# A nanobody against an Oligoflexus translation initiation factor

A tryptophan in a loop near the target's C-terminus marked this site, alongside helices bearing exposed glutamates and a stretch of the N-terminus. The target was a translation initiation factor from Oligoflexus, or possibly one domain of it.

Target sequence: MADKLVYVTGKGSTRKDDKTKSWQAAAGPTKMRLEMKGRGGKTVTVLWNFPFSEEEVKALVKAIQQRSACGATLKDGRAEFQGDVKDKALAYFQEQGWKLQQAGG

Starting nanobody: QVQLVESGGGLVQAGDSLRLSCAASGRPLVVLELGWFRQAPGKERERVASIDFVVAKTDYADSVKGRFTISRDNAKRTLYLQMNTLKPEDTAVYYCAALYGSGRTYWGQGTQVTVSS

The two are predicted to dock like this:
Amino acid sequence: MADKLVYVTGKGSTRKDDKTKSWQAAAGPTKMRLEMKGRGGKTVTVLWNFPFSEEEVKALVKAIQQRSACGATLKDGRAEFQGDVKDKALAYFQEQGWKLQQAGG
Amino acid sequence: QVQLVESGGGLVQAGDSLRLSCAASGRPLVVLELGWFRQAPGKERERVASIDFVVAKTDYADSVKGRFTISRDNAKRTLYLQMNTLKPEDTAVYYCAALYGSGRTYWGQGTQVTVSS
Repeated sequence: MADKLVYVTGKGSTRKDDKTKSWQAAAGPTKMRLEMKGRGGKTVTVLWNFPFSEEEVKALVKAIQQRSACGATLKDGRAEFQGDVKDKALAYFQEQGWKLQQAGG
Repeated sequence: QVQLVESGGGLVQAGDSLRLSCAASGRPLVVLELGWFRQAPGKERERVASIDFVVAKTDYADSVKGRFTISRDNAKRTLYLQMNTLKPEDTAVYYCAALYGSGRTYWGQGTQVTVSS
């Protein structure tokens, strides 16, 4: 889709309305922890407490998912990534210039 | 609420170097891509260099490869363009731009670079 920085002649910046009622940005910083999921004990990496809009969180989840080649879901302000992607999430946040707080360690 | 402010432009001689800066202010936002564009008189604005934060790659226009280097100080949220071996055809207004996770693109006001022969 239009996920590339381009200049389009005659097209101004169009801002979508930020009235999505079901999403409320948290105070931050974003938190991360590993969890065990399912009877097989599969590791998932969970991020929450995002101080961003829903669209922004969807974008960061997609970026981490692509770098990690893993499945991911975003639901109720929580992002779950298949496997242990802790190091990739930390690198991504550092590249953005944000703090990522590891819960429980 | 985000503002991008370029600095570092000026009048230089062919062969000189110049470093542009672009400081971002306002609340931190998810950055998808940062870039430098330029617009010479009577021409369309064109991409010069960019950093893609999804795949962590840089890209350059062919006309500046090997001469220009894009970089970012992530902690300061400041984007740079190091321009070496400047040529008269590099004369333009240089803009920094940011594509954020909202899908919105913000542009700086521009800084003039003039390269005399």

All structures and binding outcomes here were predicted, and none was measured. Numbering is sequential along each chain and follows no antibody scheme.

In the starting model, the binder's CDR1 lay against target Glu56 and Trp98, CDR2 met target Arg67 and Glu95, and CDR3 and the framework held the target's N-terminal segment. Each variant was built on the running best and compared with it.

## The CDR loops and the rim of the site

The first variant combined Gly35Arg in CDR1 with Phe53Tyr in CDR2. Gly35 had grazed target Leu5, while Phe53 had rested on target Glu95 and hydrogen-bonded through its backbone to target Arg67. When both were introduced, predicted binding declined. No reliable pose emerged, and neither change could be singled out.

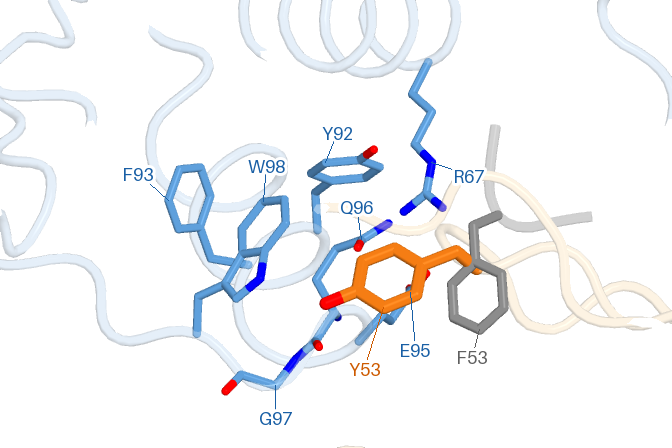
Phe53Tyr overlaid on the earlier pose, with the old side chain gray, the new one orange, and target residues including Arg67 and Glu95 blue. In every panel, a dashed line is a polar contact in that particular model; the description keeps to bonds found in a majority of the models.

Arg104Asp reversed a CDR3 charge that had only brushed target Arg15. The computed binding call was essentially no change, so the starting design stayed. Asp104 found no steady partner, and binder Glu33 lost its packing against target Lys4. Position 104 probably contributed little.

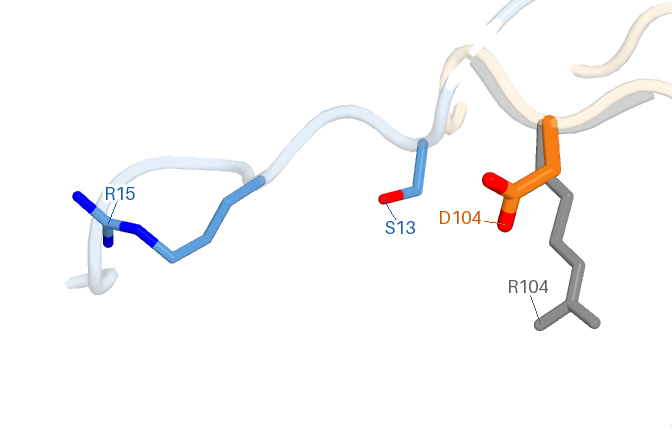
Arg104Asp with target Ser13 and Arg15.

Ser102Tyr enlarged a CDR3 residue at the fringe of target Glu55 and Glu56. It made predicted binding weaker. The binder could not be placed with confidence, perhaps because this acidic rim accommodated a large ring poorly.

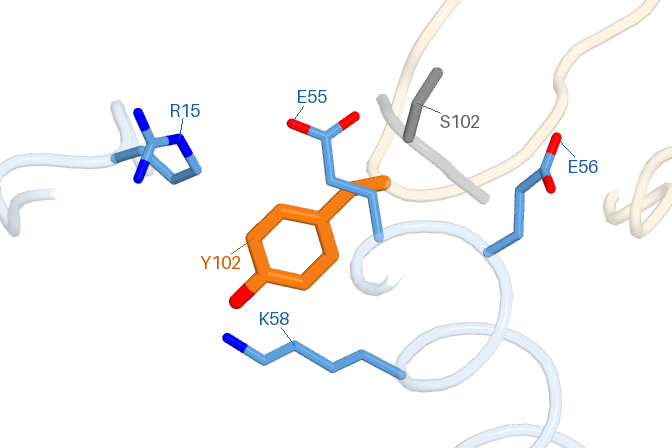
Ser102Tyr with target Arg15, Glu55, Glu56 and Lys58.

Val30Met came with Phe53Thr. In CDR1, Val30 had nestled among target Phe52, Glu56, Leu60 and Trp98, while Phe53 had leaned on target Glu95. The pair disfavored binding in the prediction and left the pose uncertain. A crowded pocket or the missing ring could have been responsible.

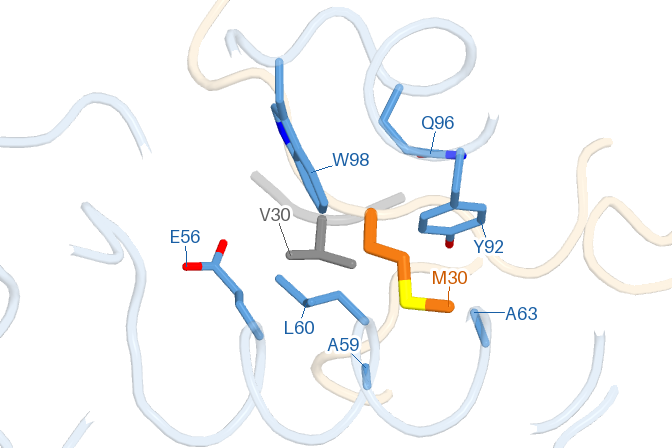
Val30Met with target residues including Glu56, Leu60 and Trp98.

Glu33Asp in CDR1 accompanied Gly101Arg in CDR3. Glu33 had lain along target Lys4 and Leu5, forming a salt bridge with the former and a hydrogen bond to the latter's backbone. Gly101 had skimmed target Glu55, Glu56 and Ala59. With both changes, modelled binding declined, and no dependable pose remained. Aspartate may have fallen short of its partners, or arginine may have crowded the helix.

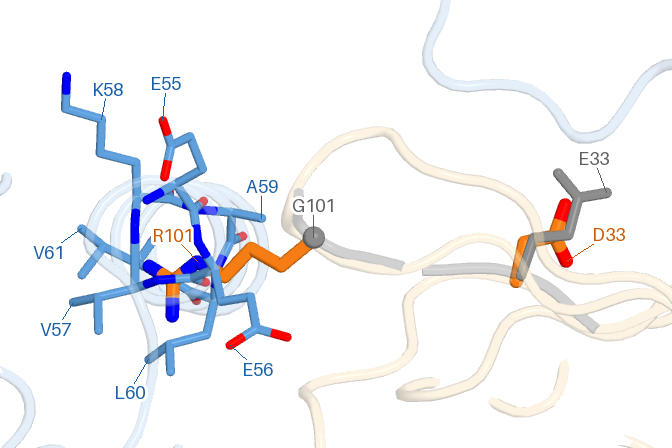
Glu33Asp and Gly101Arg overlaid on the earlier pose, with target Glu55 through Val61.

Gly35Phe alone replaced the glycine beside target Leu5. The computed call was a loss, with no settled pose. Both large replacements here had appeared in poorer variants, suggesting limited room.

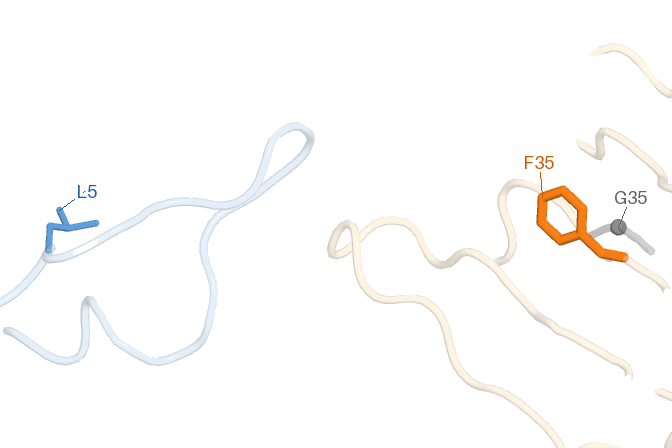
Gly35Phe with target Leu5.

## The helical face around Glu56 and Glu95

Leu29Arg and Ser102Asp changed a CDR1 leucine resting on target Glu56 and the serine near target Glu55 and Glu56. Together they made predicted binding stronger, and this variant became the running best. Arg29 formed a backbone hydrogen bond to target Trp98, while Asp102 remained peripheral. CDR1 may have settled differently, although neither change was isolated.

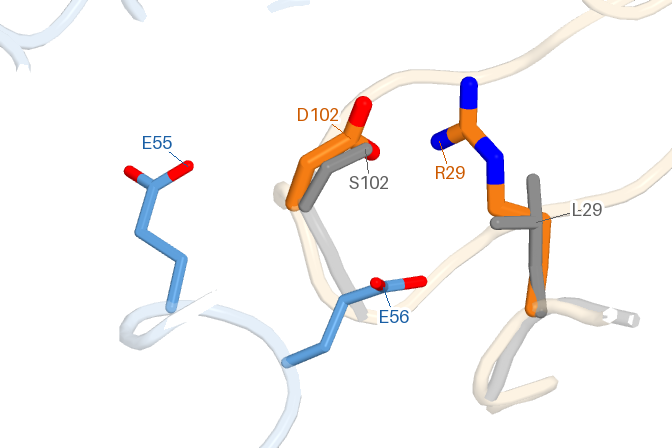
Leu29Arg and Ser102Asp with target Glu55 and Glu56.

Val30Arg and Val31Ile altered adjacent CDR1 residues. Val30 had filled its pocket, by now also making a backbone hydrogen bond to target Glu56, and Val31 had made one to target Gln96. The pair strongly disfavored modelled binding. No credible pose survived, plausibly because a long, charged side chain suited the largely hydrophobic pocket badly.

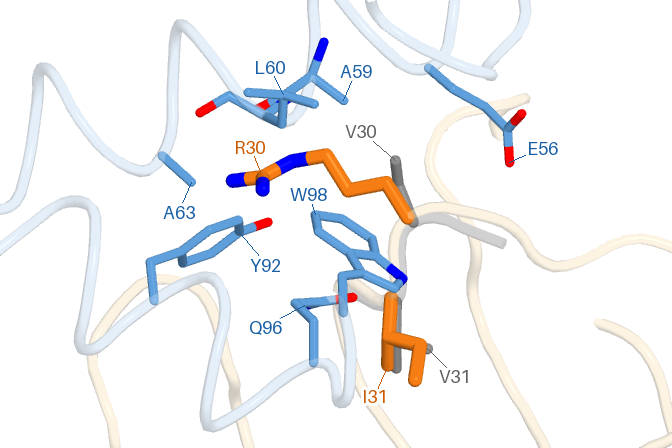
Val30Arg and Val31Ile overlaid on the earlier pose, near target Leu60, Gln96 and Trp98.

Ala56Ser added a hydroxyl in CDR2, where alanine had scarcely reached target Arg67 and Glu95. When it entered the running best, predicted binding improved, and it was kept. Ser56 hydrogen-bonded to target Glu95, apparently gaining a polar partner for little extra bulk.

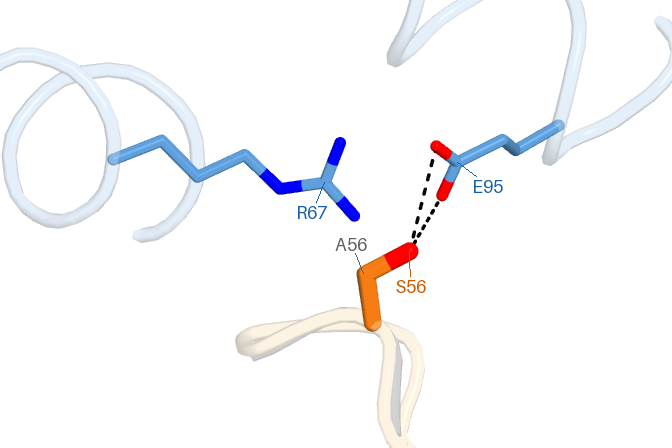
Ala56Ser with target Arg67 and Glu95.

Asp102Gly removed a side chain in glancing contact with target Glu55. The predicted call was about even, and Asp102 stayed. Glycine made the same marginal contact, suggesting that the carboxylate mattered little.

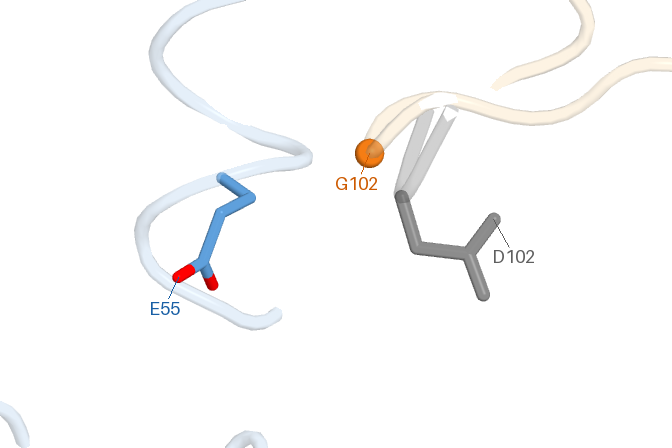
Asp102Gly with target Glu55.

Arg29His was paired with Phe53Lys. Arg29 by then only brushed target Glu56, Gln96 and Trp98, whereas Phe53 still engaged target Arg67 and Glu95. The changes made computed binding far weaker. Lysine might have seemed a natural partner for the glutamate, but the pose was unresolved and the contacts offered no explanation.

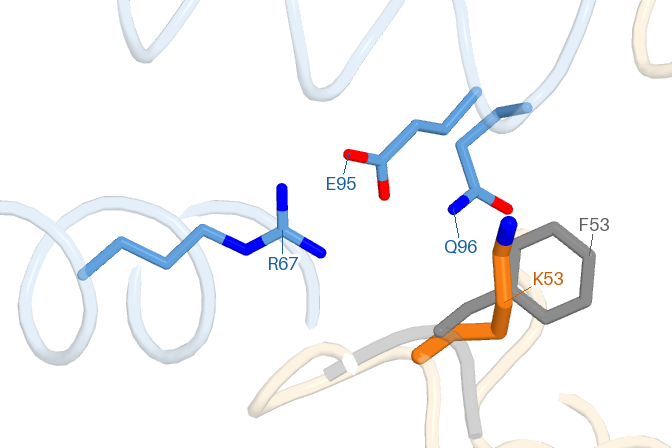
Phe53Lys with target Arg67, Glu95 and Gln96.

Arg27Val replaced the CDR1 arginine that formed a salt bridge with target Glu56. It heavily disfavored predicted binding, leaving no trustworthy pose. Valine has neither the charge nor the reach for that bridge, which had probably anchored the loop.

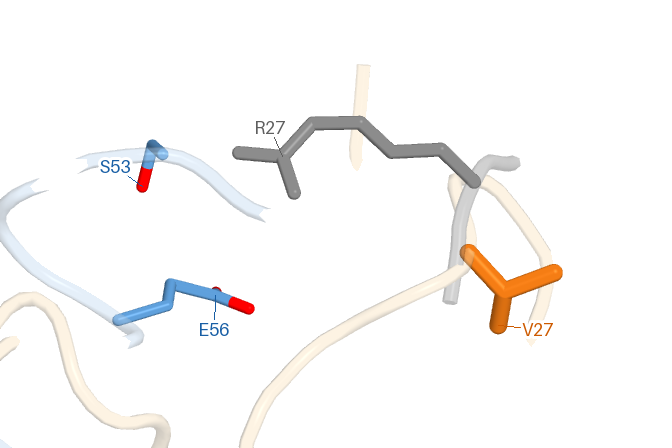
Arg27Val with target Ser53 and Glu56.

## The patch around Trp98 and Gln96

Pro28Leu changed a CDR1 proline lying just within reach of target Phe52 and Trp98. Once it was introduced, modelled binding improved, and it was carried forward. Leu28 packed against Trp98, probably covering more of the indole than proline could.

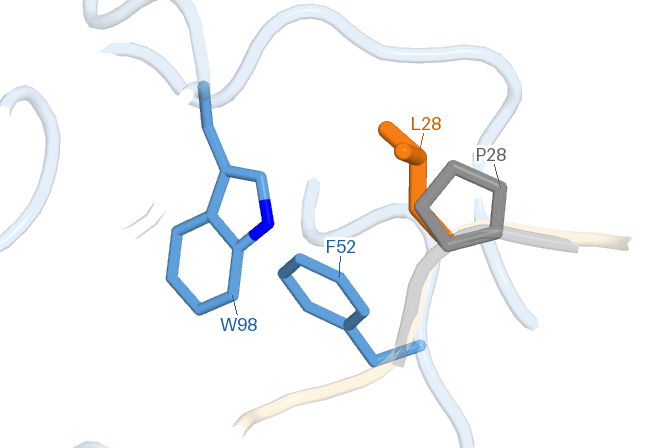
Pro28Leu with target Phe52 and Trp98.

Leu28Phe enlarged that partner of target Trp98, while Thr105Val changed a CDR3 residue resting on target Leu5. The computed call was a large loss. Phe28 still met Trp98, and Val105 touched target Leu5 and Val8. However, framework Phe37 lost its packing with target Val6 and Tyr7, as did framework Arg45 with Tyr7. Either change may have shifted the N-terminal segment against the framework.

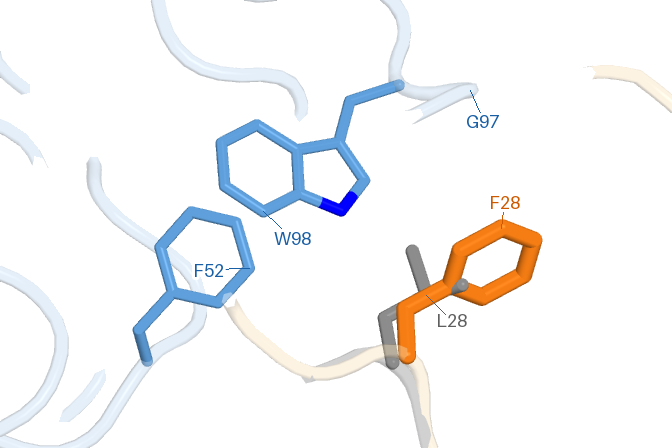
Leu28Phe with target Phe52, Gly97 and Trp98.

Val31Ile, now alone, extended the residue whose backbone bonded to target Gln96. It made predicted binding stronger and joined the running best. Ile31 kept the bond and added packing against Gln96, while binder Asn74 gained a hydrogen bond to the backbone of target Gln94. The extra carbon likely improved the fit, pointing to Val30Arg as the problem in the earlier pair.

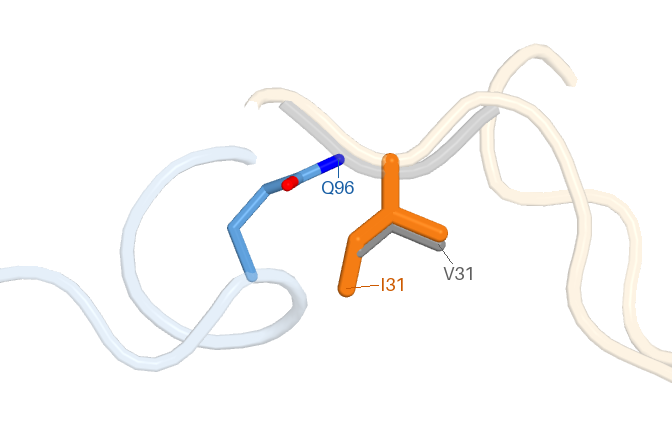
Val31Ile with target Gln96.

## The N-terminal segment and the neighboring helices

Gly101Ala and Gly103Lys added side chains to CDR3. Gly101 had grazed target Glu55, Glu56 and Ala59, and Gly103 had lacked a steady partner. Together they favored modelled binding, and both were retained. Ala101 packed against target Glu56 and Lys103 against target Asp3, although binder Val30 lost its backbone bond to Glu56. Added packing, complementary charge or a stiffer loop could each have helped.

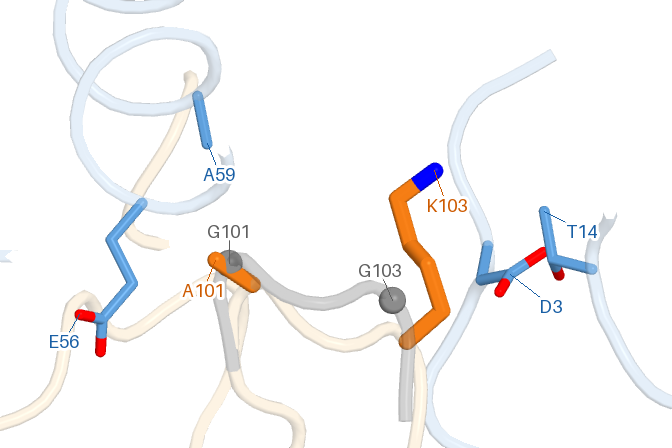
Gly101Ala and Gly103Lys with target Asp3, Thr14, Glu56 and Ala59.

Val30Ala trimmed the side chain seated among target Phe52, Glu56, Leu60 and Trp98. When it was introduced, predicted binding fell sharply, and the binder had no assured placement. Alanine presumably underfilled a pocket that methionine and arginine may have overfilled.

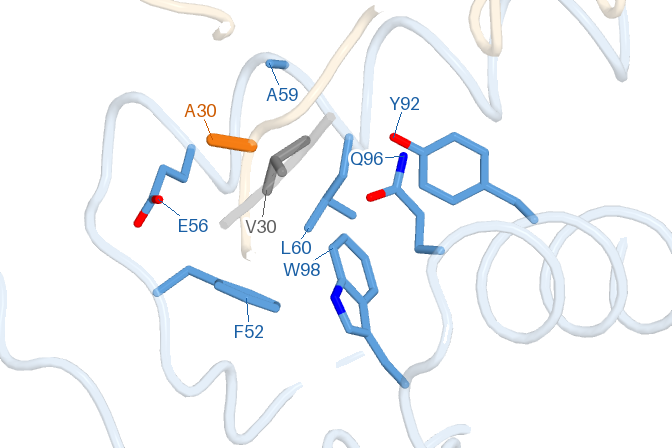
Val30Ala overlaid on the earlier pose, near target Phe52, Glu56, Leu60 and Trp98.

Glu33Met and Phe53Arg replaced the carboxylate holding target Lys4 and Leu5 and the ring lying on target Glu95. The predicted call was a large loss, without a convincing pose. Methionine could not reproduce the salt bridge, but the loss of the ring may also have counted.

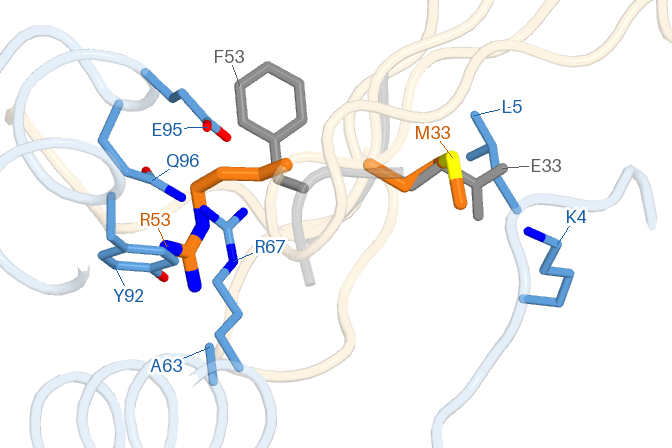
Glu33Met and Phe53Arg overlaid on the earlier pose, near target Lys4, Leu5, Arg67 and Glu95.

## The whole interface

The best design carried Pro28Leu, Leu29Arg, Val31Ile, Ala56Ser, Gly101Ala, Ser102Asp and Gly103Lys. Its predicted binding was far better than the starting design's, and its interface was modelled with confidence.

Final nanobody: QVQLVESGGGLVQAGDSLRLSCAASGRLRVILELGWFRQAPGKERERVASIDFVVSKTDYADSVKGRFTISRDNAKRTLYLQMNTLKPEDTAVYYCAALYADKRTYWGQGTQVTVSS

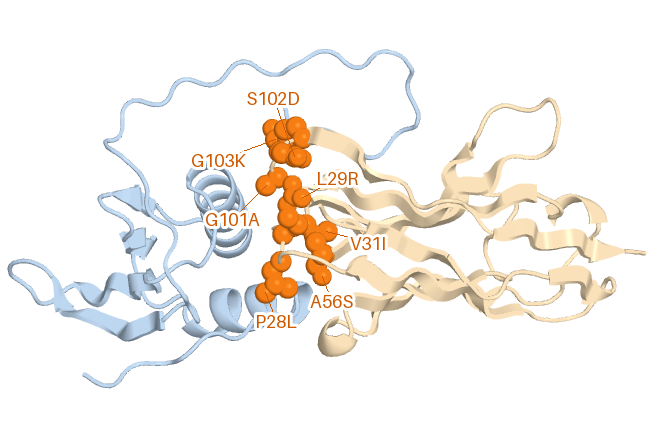
The final complex, with the target pale blue, the binder pale orange and the side chains that differ from the start as orange spheres.

The predictions favored a closely fitted CDR1: arginine at 27 to pair with target Glu56, leucine at 28 against target Trp98, valine at 30 in the pocket, and isoleucine at 31 against target Gln96. In CDR2, they favored a small hydrogen-bonding serine at 56 facing target Glu95. Keeping binder Phe53 looked prudent, although it was never changed alone.

Along the target's N-terminus, the favored model placed the binder's acidic Glu33 and Asp52 against target Lys4. Binder Phe37, Arg45, Leu99 and Trp107 supplied packing along target Leu5 to Tyr7. In CDR3, alanine at 101 and lysine at 103 were favored as a pair.

The predictions argued against bulky rings at binder positions 35 and 102, shrinking Val30, and giving up the Arg27 salt bridge. On the less direct evidence of paired changes, they also discouraged long side chains at 30, replacing Glu33, and loosening the framework's hold on the N-terminal segment.